Researcher: The target is a putative pterin-4-alpha-carbinolamine dehydratase from Pseudomonadota: MIEPLSEAERADALDGLPEWDYDESRDAITRSLVFADFVEAFGFMTQVALMAEKANHHPEWRNVYNRVEVLLTTHDAGGLSGRDIEMAEAIDAIVDE

The starting binder is a nanobody, numbered sequentially along its chain: EVQLVESGGGVVQPGGSLRLSCAASGFTVSLRKLYWYRQAAGIERELIASISYSGKTTYVDSVKGRFTISRDNSENTMYLQMNSLRAEDTGLYYCTARASASDSWFGEPANYWGQGTLVTVSS

Structure prediction before any mutation:
């Protein structure tokens, strides 16, 4: 059973994720991304999808043309967990490439 | 509904001190990225101080050592302590909080802004 982050753990983790915002209502983190076009956005989503499947941890997300909004939370934990932080770091690494 | 209300501005002599308050409603101050901006006449708003989720603070060089950002979670209020004030510090001071993206799924997240509080440093 996965435990959600404590308030102190959450604050420290969020400080390490400057591109992500905390959503109180969902106990989740979100990032909005804008790409050059649909091909770039879909390519990003494809990379994240493969990584998410390997990790057995999948985002909630939406895409319109060149925009992607990603939301991470852990349903089994009832909120934000270390799995979400790891996924956010991995997504940031993809975007920085 | 998010609201930010600044207070504490006024007229002060050079070398004086003021403490600005930013009372927040509709969100918890420790759960948002928070900032102070200022705007002198004819100039764009300038970011001057920030406080992170864990309470870590940053400052622009021109105010470092003179201004202190802080928050009080029990009062849901952010503060800016301004010491050793100079004529160059005159301007309209705004507090801001980063918007949550949960309700605007393809809108770019925007900061919420207060109306500002005027600080005038003159002899």
């Amino acid at each position: 059973m996965i435990e959600p982050l404590s308030e102190a753990e959450r604050a420290d983790a969020l400080d390490g994720l400057p591109e992500w915002d905390y959503d109180e209502s969902r106990d989740a983190i979100t990032r909005s991304l804008v790409f050059a076009d649909f091909v770039e956005a879909f390519g990003f989503m494809t990379q994240v999808a493969l990584m998410a499947e390997k990790a057995n941890h999948h985002p909630e997300w939406r895409n319109v043309y060149n925009r992607v909004e990603v939301l991470l939370t852990t349903h089994d934990a009832g909120g934000l967990s270390g799995r979400d932080i790891e996924m956010a770091e991995a997504i940031d690494a993809i975007v920085d490439e | 509904e998010v609201q930010l209300v600044e207070s504490g501005g006024g007229v002060v002599q050079p070398g004086g001190s003021l403490r600005l308050s930013c009372a927040a409603s509709g969100f918890t101050v420790s759960l948002r990225k928070l900032y102070w901006y200022r705007q002198a006449a004819g100039i764009e708003r300038e970011l001057i101080a920030s406080i992170s989720y864990s309470g870590k603070t940053t400052y622009v060089d021109s105010v470092k050592g003179r201004f202190t950002i802080s928050r009080d979670n029990s009062e849901n209020t952010m503060y800016l302590q301004m010491n050793s004030l100079r004529a160059e510090d005159t301007g309209l001071y705004y507090c801001t909080a980063r918007a949550s993206a949960s309700d605007s799924w393809f809108g770019e997240p925007a900061n919420y802004w207060g109306q500002g509080t005027l600080v005038t440093v003159s002899s």

Modeller: All structures and binding outcomes here are computed, not measured.

Researcher: Rate Phe27Arg/Ser100Ile/Ala101Met in the binder as positive, negative or null for affinity.

Modeller: Strongly negative, the prediction says, so the starting sequence remains the working design. Phe27 in CDR1 only grazes target Glu24, while in CDR3, Ser100 brushes target Tyr22 and Asp23, and Ala101 target Thr30 and Glu69. The variant has no reliable pose, and such faint contacts don't explain the loss.

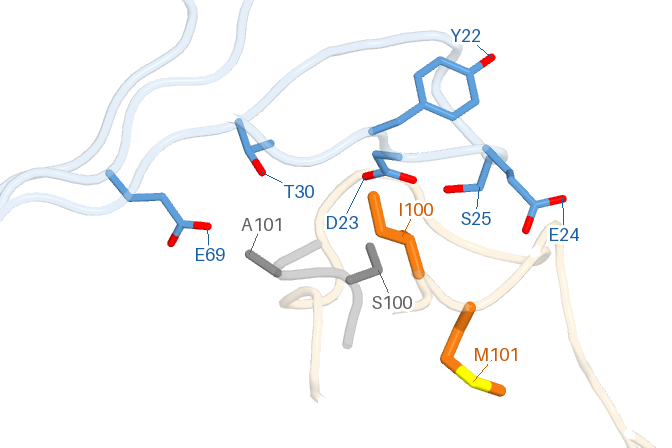
Ser100Ile/Ala101Met is overlaid on the earlier pose, with old side chains gray, new ones orange, and target residues including Tyr22, Asp23, Thr30 and Glu69 blue. Each close-up shows one of several predicted models, with close polar atoms joined by dashes; the text counts only contacts that most of the models share.

Researcher: After Ser52Val/Tyr53Glu/Ser100Lys, does binding go down?

Modeller: Yes, predicted binding falls sharply. In CDR2, the Ser52 side chain and Tyr53 backbone hydrogen-bond to target Asp15, and the Tyr53 ring rests against target Ala11, Leu14 and Tyr22. The variant can't be placed with confidence. Valine lacks the hydroxyl, and glutamate replaces the ring with negative charge near an aspartate, so either could hurt.

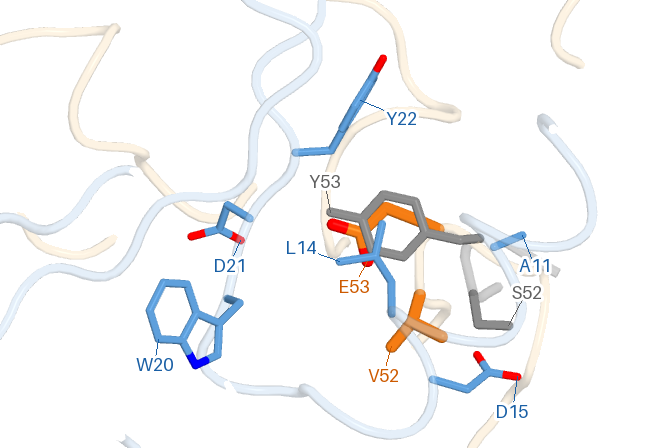
Tyr53Glu/Ser52Val is shown with target Ala11, Leu14, Asp15 and Tyr22.

Researcher: Tell me if Thr28Ile/Leu31Tyr/Trp105Tyr compromises binding.

Modeller: No, predicted binding is about level, though without a gain these mutations aren't kept. In CDR1, Ile28 gives up threonine's hydrogen bond to target Glu24, while Tyr31 retains leucine's packing against target Tyr22 and Glu24 and also reaches Arg10. In CDR3, Tyr105 loses tryptophan's contact with target Arg62 and Val64 and just skims Glu69. Elsewhere, binder Arg32 gains a salt bridge to target Glu24, and binder Ala101 settles against target Thr30. The gains may offset the losses.

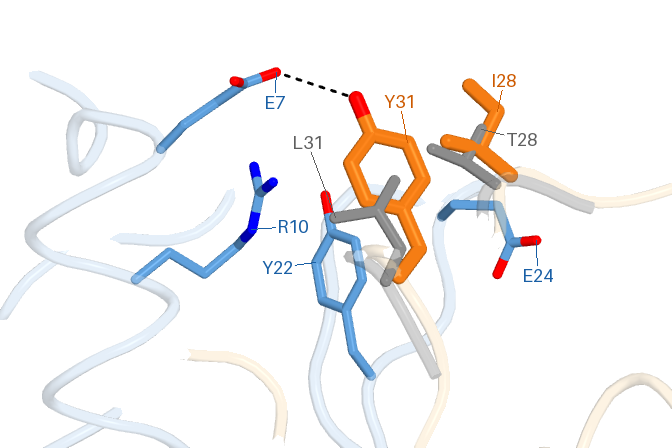
Leu31Tyr/Thr28Ile is shown with target Glu7, Arg10, Tyr22 and Glu24.

Researcher: Is Leu31Arg/Arg98Gln positive, negative or null for affinity?

Modeller: Negative, by a wide predicted margin. Arg98 in CDR3 lies against target Asp21 and forms a salt bridge that neutral glutamine cannot make. Arg31 puts a charge where leucine meets target Tyr22. No dependable pose emerges, so losing the bridge and disturbing the packing both remain possible causes.

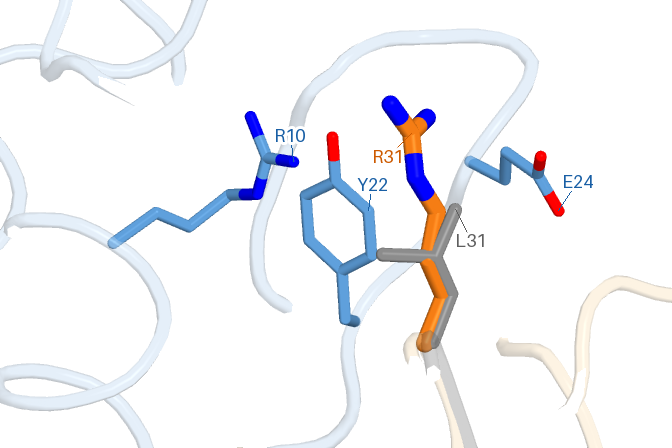
Leu31Arg appears beside target Arg10, Tyr22 and Glu24.

Researcher: Does binding drop with Leu31Ile/Ser54Gln?

Modeller: Yes, it is predicted to drop steeply, leaving no clear binding geometry. Ser54 in CDR2 sits against Ala11 on the target helix and hydrogen-bonds to Asp15 through both backbone and side chain. Glutamine may be too long for that arrangement. Isoleucine branches closer to the backbone than leucine, which could alter the fit against target Tyr22.

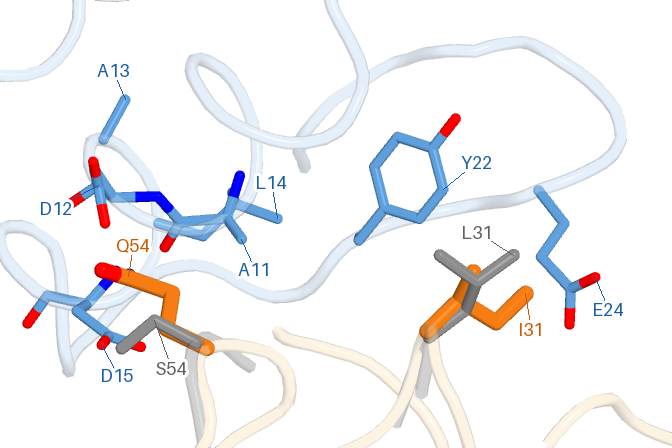
Leu31Ile/Ser54Gln is overlaid on the earlier pose, with target Ala11, Asp15, Tyr22 and Glu24.

Researcher: Does Thr28Tyr/Lys33Trp/Tyr53Phe compromise binding?

Modeller: Yes, severely, in the prediction. Lys33 in CDR1 forms a salt bridge with target Asp21 and donates hydrogen bonds to the backbone of Pro18 and Trp20. Bulky, neutral tryptophan is unlikely to reproduce that. Phe53 also lacks the hydroxyl that lets Tyr53 bond to the backbone of target Tyr22. The new contacts are unresolved, and the mutations' effects can't be separated.

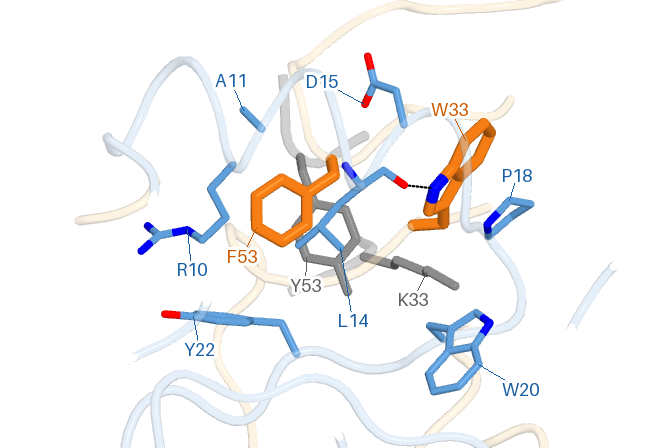
Tyr53Phe/Lys33Trp is shown with target Leu14, Pro18, Trp20 and Tyr22.

Researcher: How would you rate Ser54Arg/Phe106Asp for affinity?

Modeller: Very negative, as modelled, with no trustworthy pose. Phe106 in CDR3 lies across the target's strands, touching Arg62, Asn63, Val64, Arg67 and Glu69, and its backbone bonds to Arg67. Aspartate might seem suited to those arginines, but it probably can't replace the ring's broad packing. Arg54 also removes the small hydroxyl serving target Asp15.

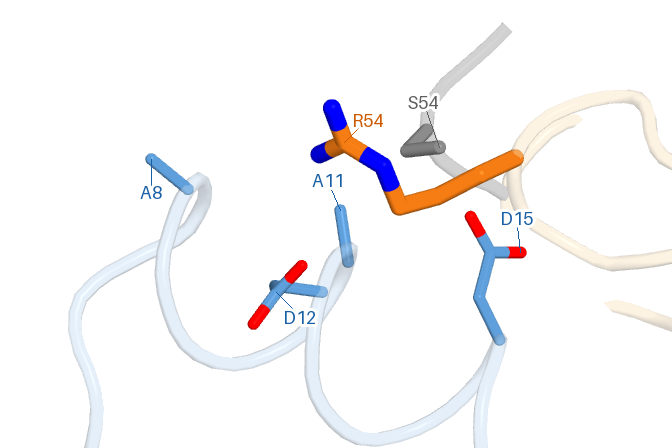
Ser54Arg appears beside target Ala8, Ala11, Asp12 and Asp15.

Researcher: After Ser52Tyr/Tyr53Val/Trp105Asp, is binding lower?

Modeller: Yes, the computed binding is far lower, and the variant finds no settled position. Tyr52 may crowd the spot where serine bonds to target Asp15, while Val53 probably can't span target Ala11, Leu14 and Tyr22 as the ring does. Asp105 puts a small charged group where tryptophan covers target Arg62 and Val64.

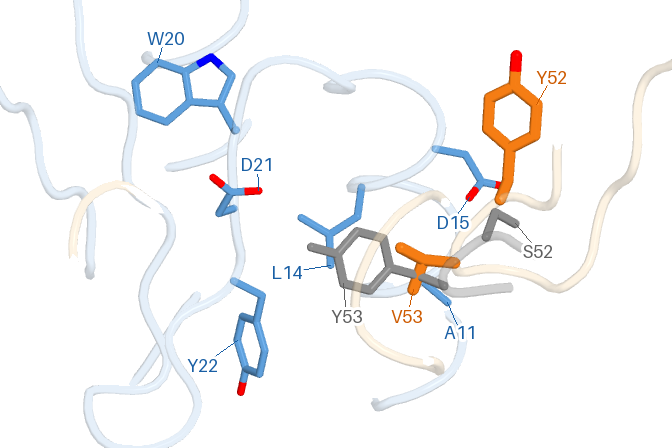
Tyr53Val/Ser52Tyr is shown with target Ala11, Leu14, Asp15 and Tyr22.

Researcher: Tell me whether Ser54Asp/Arg98Lys weakens binding.

Modeller: Yes, it is predicted to weaken it greatly. Asp54 would face target Asp15, plausibly turning a hydrogen bond into repulsion. Lys98 keeps the charge that pairs with target Asp21 but lacks arginine's flat, multi-donor end. With both changed and no reliable structure, lysine's own effect is unknown.

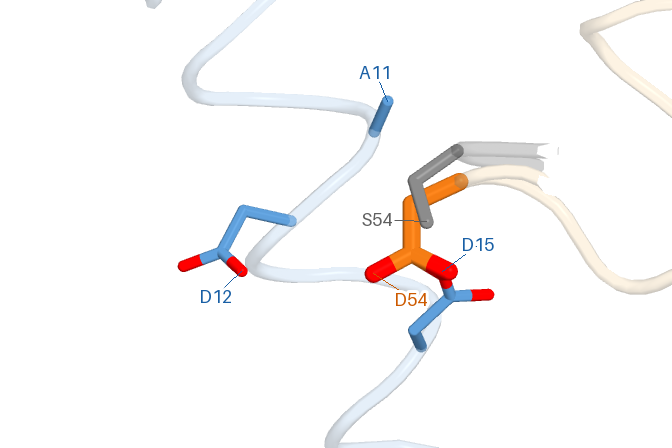
Ser54Asp appears beside target Ala11, Asp12 and Asp15.

Researcher: Rate Thr28Ile/Leu31Ile/Tyr53Lys: positive, negative or null?

Modeller: Heavily negative for predicted affinity, with the pose left uncertain. Ile28 can't hydrogen-bond to target Glu24, but the level variant carries it too, so suspicion falls more on the others. Lys53 trades the ring on target Ala11, Leu14 and Tyr22 for a flexible, charged chain, and Ile31 reshapes another contact with that same Tyr22.

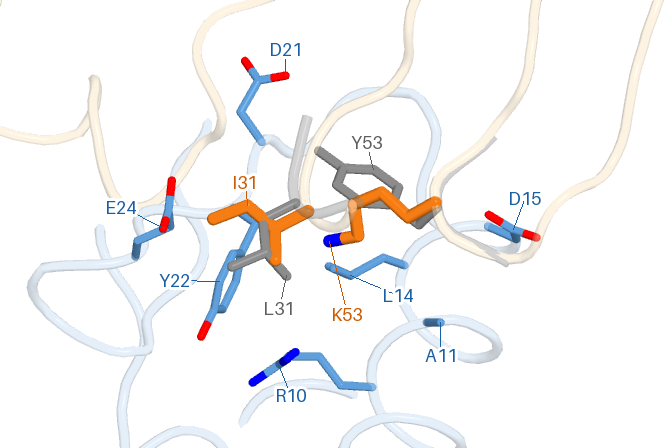
Tyr53Lys/Leu31Ile is overlaid on the earlier pose, with target Ala11, Leu14, Tyr22 and Glu24.

Researcher: Does binding go down with Leu31Ile/Ser104Arg?

Modeller: Yes, predicted binding goes down, though less drastically. Ser104 in CDR3 only brushes target Glu69, and an arginine that might pair with it yields no convincing complex. Ile31 again accompanies a loss, which suggests that its branching fits target Tyr22 and Glu24 poorly, although it is never changed alone.

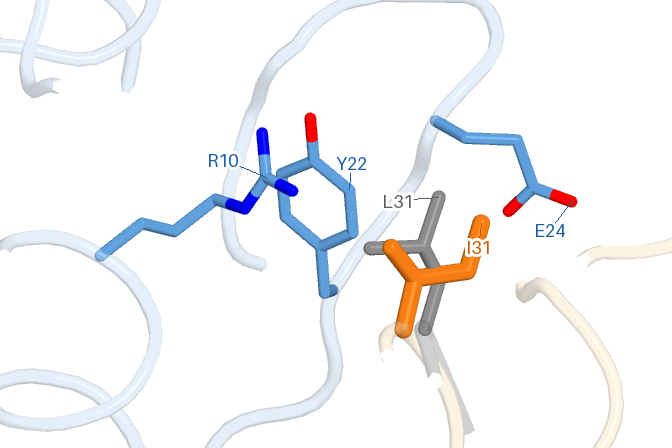
Leu31Ile is shown with target Arg10, Tyr22 and Glu24.

Researcher: Is binding compromised by Thr28Asn/Ser52Asp?

Modeller: Yes, badly, according to the prediction, and the new contacts can't be assigned. Asn28 could in principle still hydrogen-bond to target Glu24 as threonine does. The likelier trouble is Asp52, which replaces a hydrogen-bond donor to target Asp15 with a like charge.

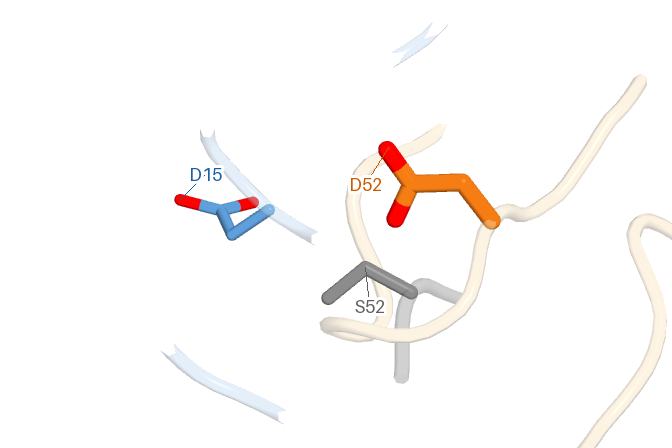
Ser52Asp appears beside target Asp15.

Researcher: What is your affinity rating for Lys33Leu/Arg98Tyr/Trp105Val?

Modeller: Strongly negative in the model, so the working design is still the starting sequence. The variant removes both positive partners of target Asp21, along with lysine's bonds to the target backbone, and shrinks the side chain covering target Arg62 and Val64. It has no credible pose. Leaving that aspartate without a countercharge is a plausible contributor.

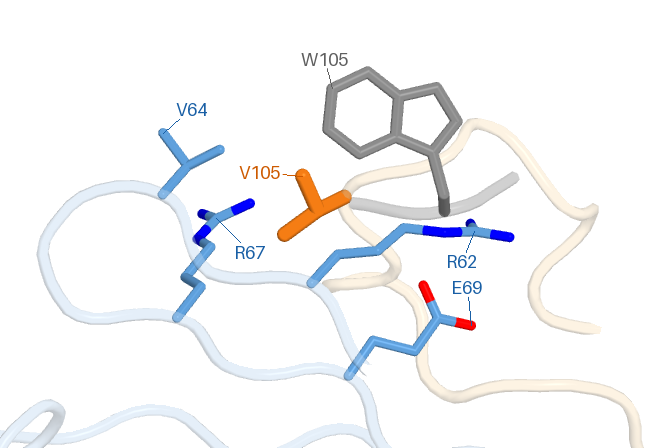
Trp105Val is overlaid on the earlier pose, with target Arg62, Val64, Arg67 and Glu69.

Researcher: After Thr28Arg/Lys33Arg, does binding go down?

Modeller: No, predicted binding goes up instead, and this becomes the working design. Arg33 keeps the salt bridge to target Asp21 and the bond to the backbone of Trp20. It now packs against target Pro18 instead of bonding to it, and adds hydrogen bonds to the backbone of Leu14 and Leu17. Arginine's spread of donors seems well matched to the carbonyls where the target helix runs into a loop. Arg28 loses threonine's hydrogen bond and only grazes target Glu7 and Glu24 here. The contacts point toward position 33, but the gain belongs to the pair.

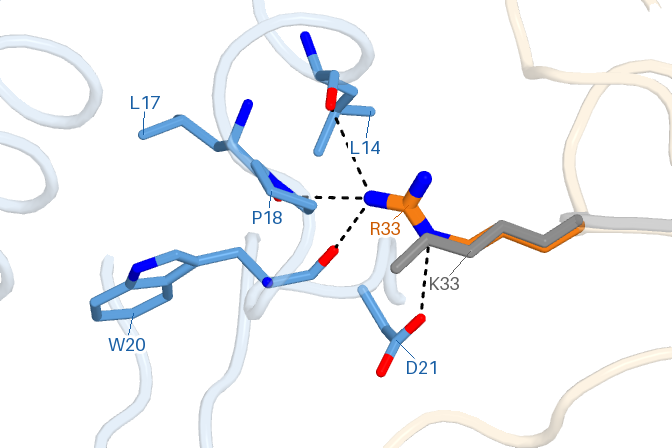
Lys33Arg is shown with target Leu14, Leu17, Pro18, Trp20 and Asp21.

Researcher: Tell me if Tyr53Asn/Ala101Tyr compromises binding.

Modeller: Yes, predicted binding is far below that of the new working design, with no firm pose. Asparagine is probably too small to replace Tyr53 against target Ala11, Leu14 and Tyr22. In the working design, the Ala101 backbone hydrogen-bonds to target Thr30, a close approach that a bulky tyrosine might disrupt.

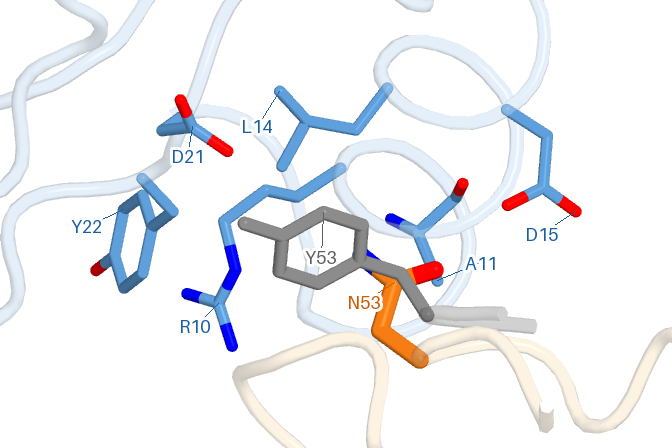
Tyr53Asn is overlaid on the earlier pose, with target Ala11, Leu14, Asp15 and Tyr22.

Researcher: Rate Ala101Ser/Asp103Glu/Asn111His for affinity.

Modeller: Positive, by prediction, and all three CDR3 mutations join the working design. In place of alanine's backbone bond to target Thr30, Ser101 packs against that residue and hydrogen-bonds to target Asp23. Positions 103 and 111 make no lasting target contact before or after. Nearby, binder Trp105 picks up packing against target Val64, and the Gly107 backbone bonds to target Ser32. Meanwhile, binder Ser102 loses its bond to target Asp23, and the Phe106 backbone loses one to target Glu69. The small hydroxyl may help reseat the loop, though the other mutations could also shape it.

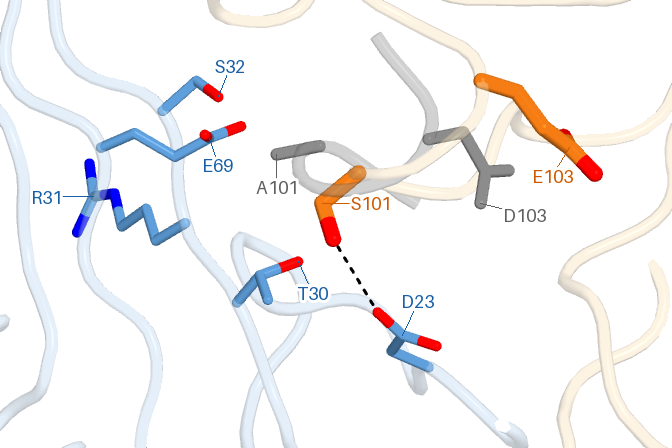
Ala101Ser/Asp103Glu is shown with target Asp23, Thr30, Ser32 and Glu69.

Researcher: Does binding fall after Ser52Arg/Ser100Met/Gly107Val?

Modeller: Yes, it is predicted to fall a long way. Arg52 rests against target Asp15 without serine's hydrogen bond, despite its complementary charge. Met100 packs against target Asp23, whereas serine only brushes Tyr22, and neighbouring binder Ser101 loses its hold on target Asp23 and Thr30. Val107 gives up glycine's backbone bond to target Ser32 and merely skims Arg67. Added bulk seems to displace well-placed polar contacts.

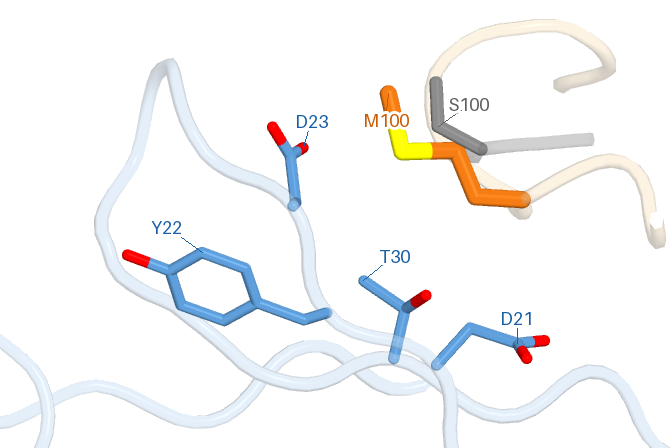
Ser100Met appears beside target Asp21, Tyr22, Asp23 and Thr30.

Researcher: Does Ser52Tyr/Tyr53Phe/Lys56Ala compromise binding?

Modeller: Yes, modelled binding is much weaker. Tyr52 loses the hydrogen bond to target Asp15. Phe53 preserves the ring's packing and the backbone bond to that aspartate, but not the bond to the backbone of target Tyr22. Position 56 in CDR2 hardly touches target Asp15 either way. In CDR3, Ser101, Trp105 and Phe106 lose contact with target Asp23, Val64 and Val68, respectively, so the cost may extend beyond the missing CDR2 bonds.

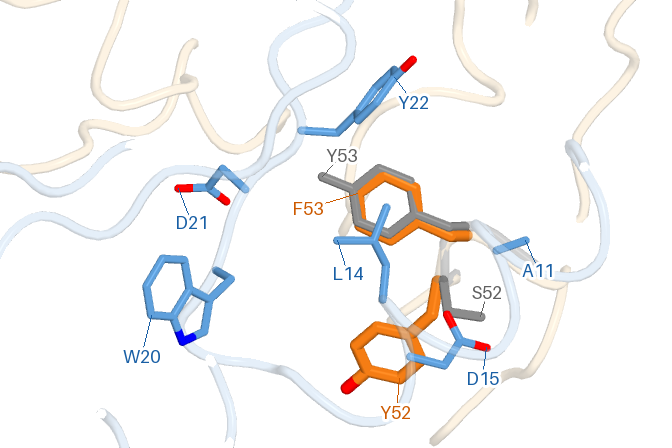
Tyr53Phe/Ser52Tyr is shown with target Ala11, Leu14, Asp15 and Tyr22.

Researcher: Is Ser52Asn/Tyr53Phe/Ser101His positive, negative or null?

Modeller: Negative for predicted affinity, so the working design stands. Asn52 keeps a hydrogen bond to target Asp15 and packs against it, while Phe53 again lacks the bond to the backbone of target Tyr22. His101 lies against target Asp23, Thr30, Glu69 and Leu71, bonding to Glu69 instead of Asp23, and binder Trp105 slips off target Val64. The extra packing apparently doesn't repay what is lost.

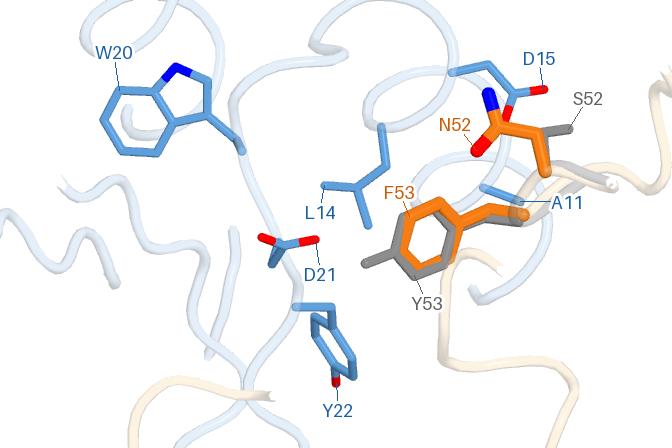
Tyr53Phe/Ser52Asn is shown with target Ala11, Leu14, Asp15 and Tyr22.

Researcher: Which design comes out best overall?

Modeller: The one carrying Thr28Arg/Lys33Arg/Ala101Ser/Asp103Glu/Asn111His. It is predicted to bind far better than the start, with a confidently modelled interface in which Arg28 forms a salt bridge to target Glu24. Its sequence is: EVQLVESGGGVVQPGGSLRLSCAASGFRVSLRRLYWYRQAAGIERELIASISYSGKTTYVDSVKGRFTISRDNSENTMYLQMNSLRAEDTGLYYCTARASSSESWFGEPAHYWGQGTLVTVSS

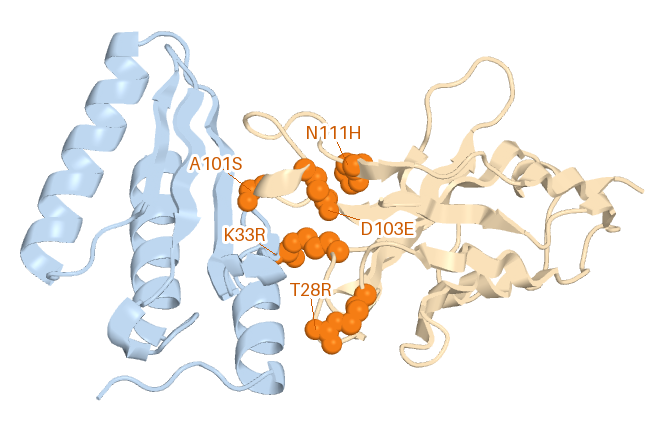
The final complex shows the target in pale blue and the binder in pale orange, with side chains that differ from the start as orange spheres.

Researcher: What does this target want from a binder?

Modeller: The predictions favor well-placed hydrogen-bond donors and positive charges facing its acidic residues, with aromatic rings packing alongside. Binder Arg33 and Arg98 pair with target Asp21, and Arg33 also reaches the nearby backbone. Arg28 complements target Glu24, though that position appears more forgiving. Target Asp15 and Asp23 seem best served by small donors, the serines at binder positions 52, 54 and 101.

For packing, they favor binder Tyr53, whose ring and hydroxyl both engage the target, and leucine or possibly tyrosine at 31. Binder Phe106 and Trp105 cover the target's strands, with tyrosine at 105 tolerated in one combination, and Gly107 brings its backbone to target Ser32.

They disfavor variants that put acids near target Asp15, strip the positive partners from target Asp21, replace binder Tyr53 or Phe106, place isoleucine at 31, or add bulk at 52, 54, 100, 101 or 107. Since every variant combines mutations, each preference at a single position remains an inference.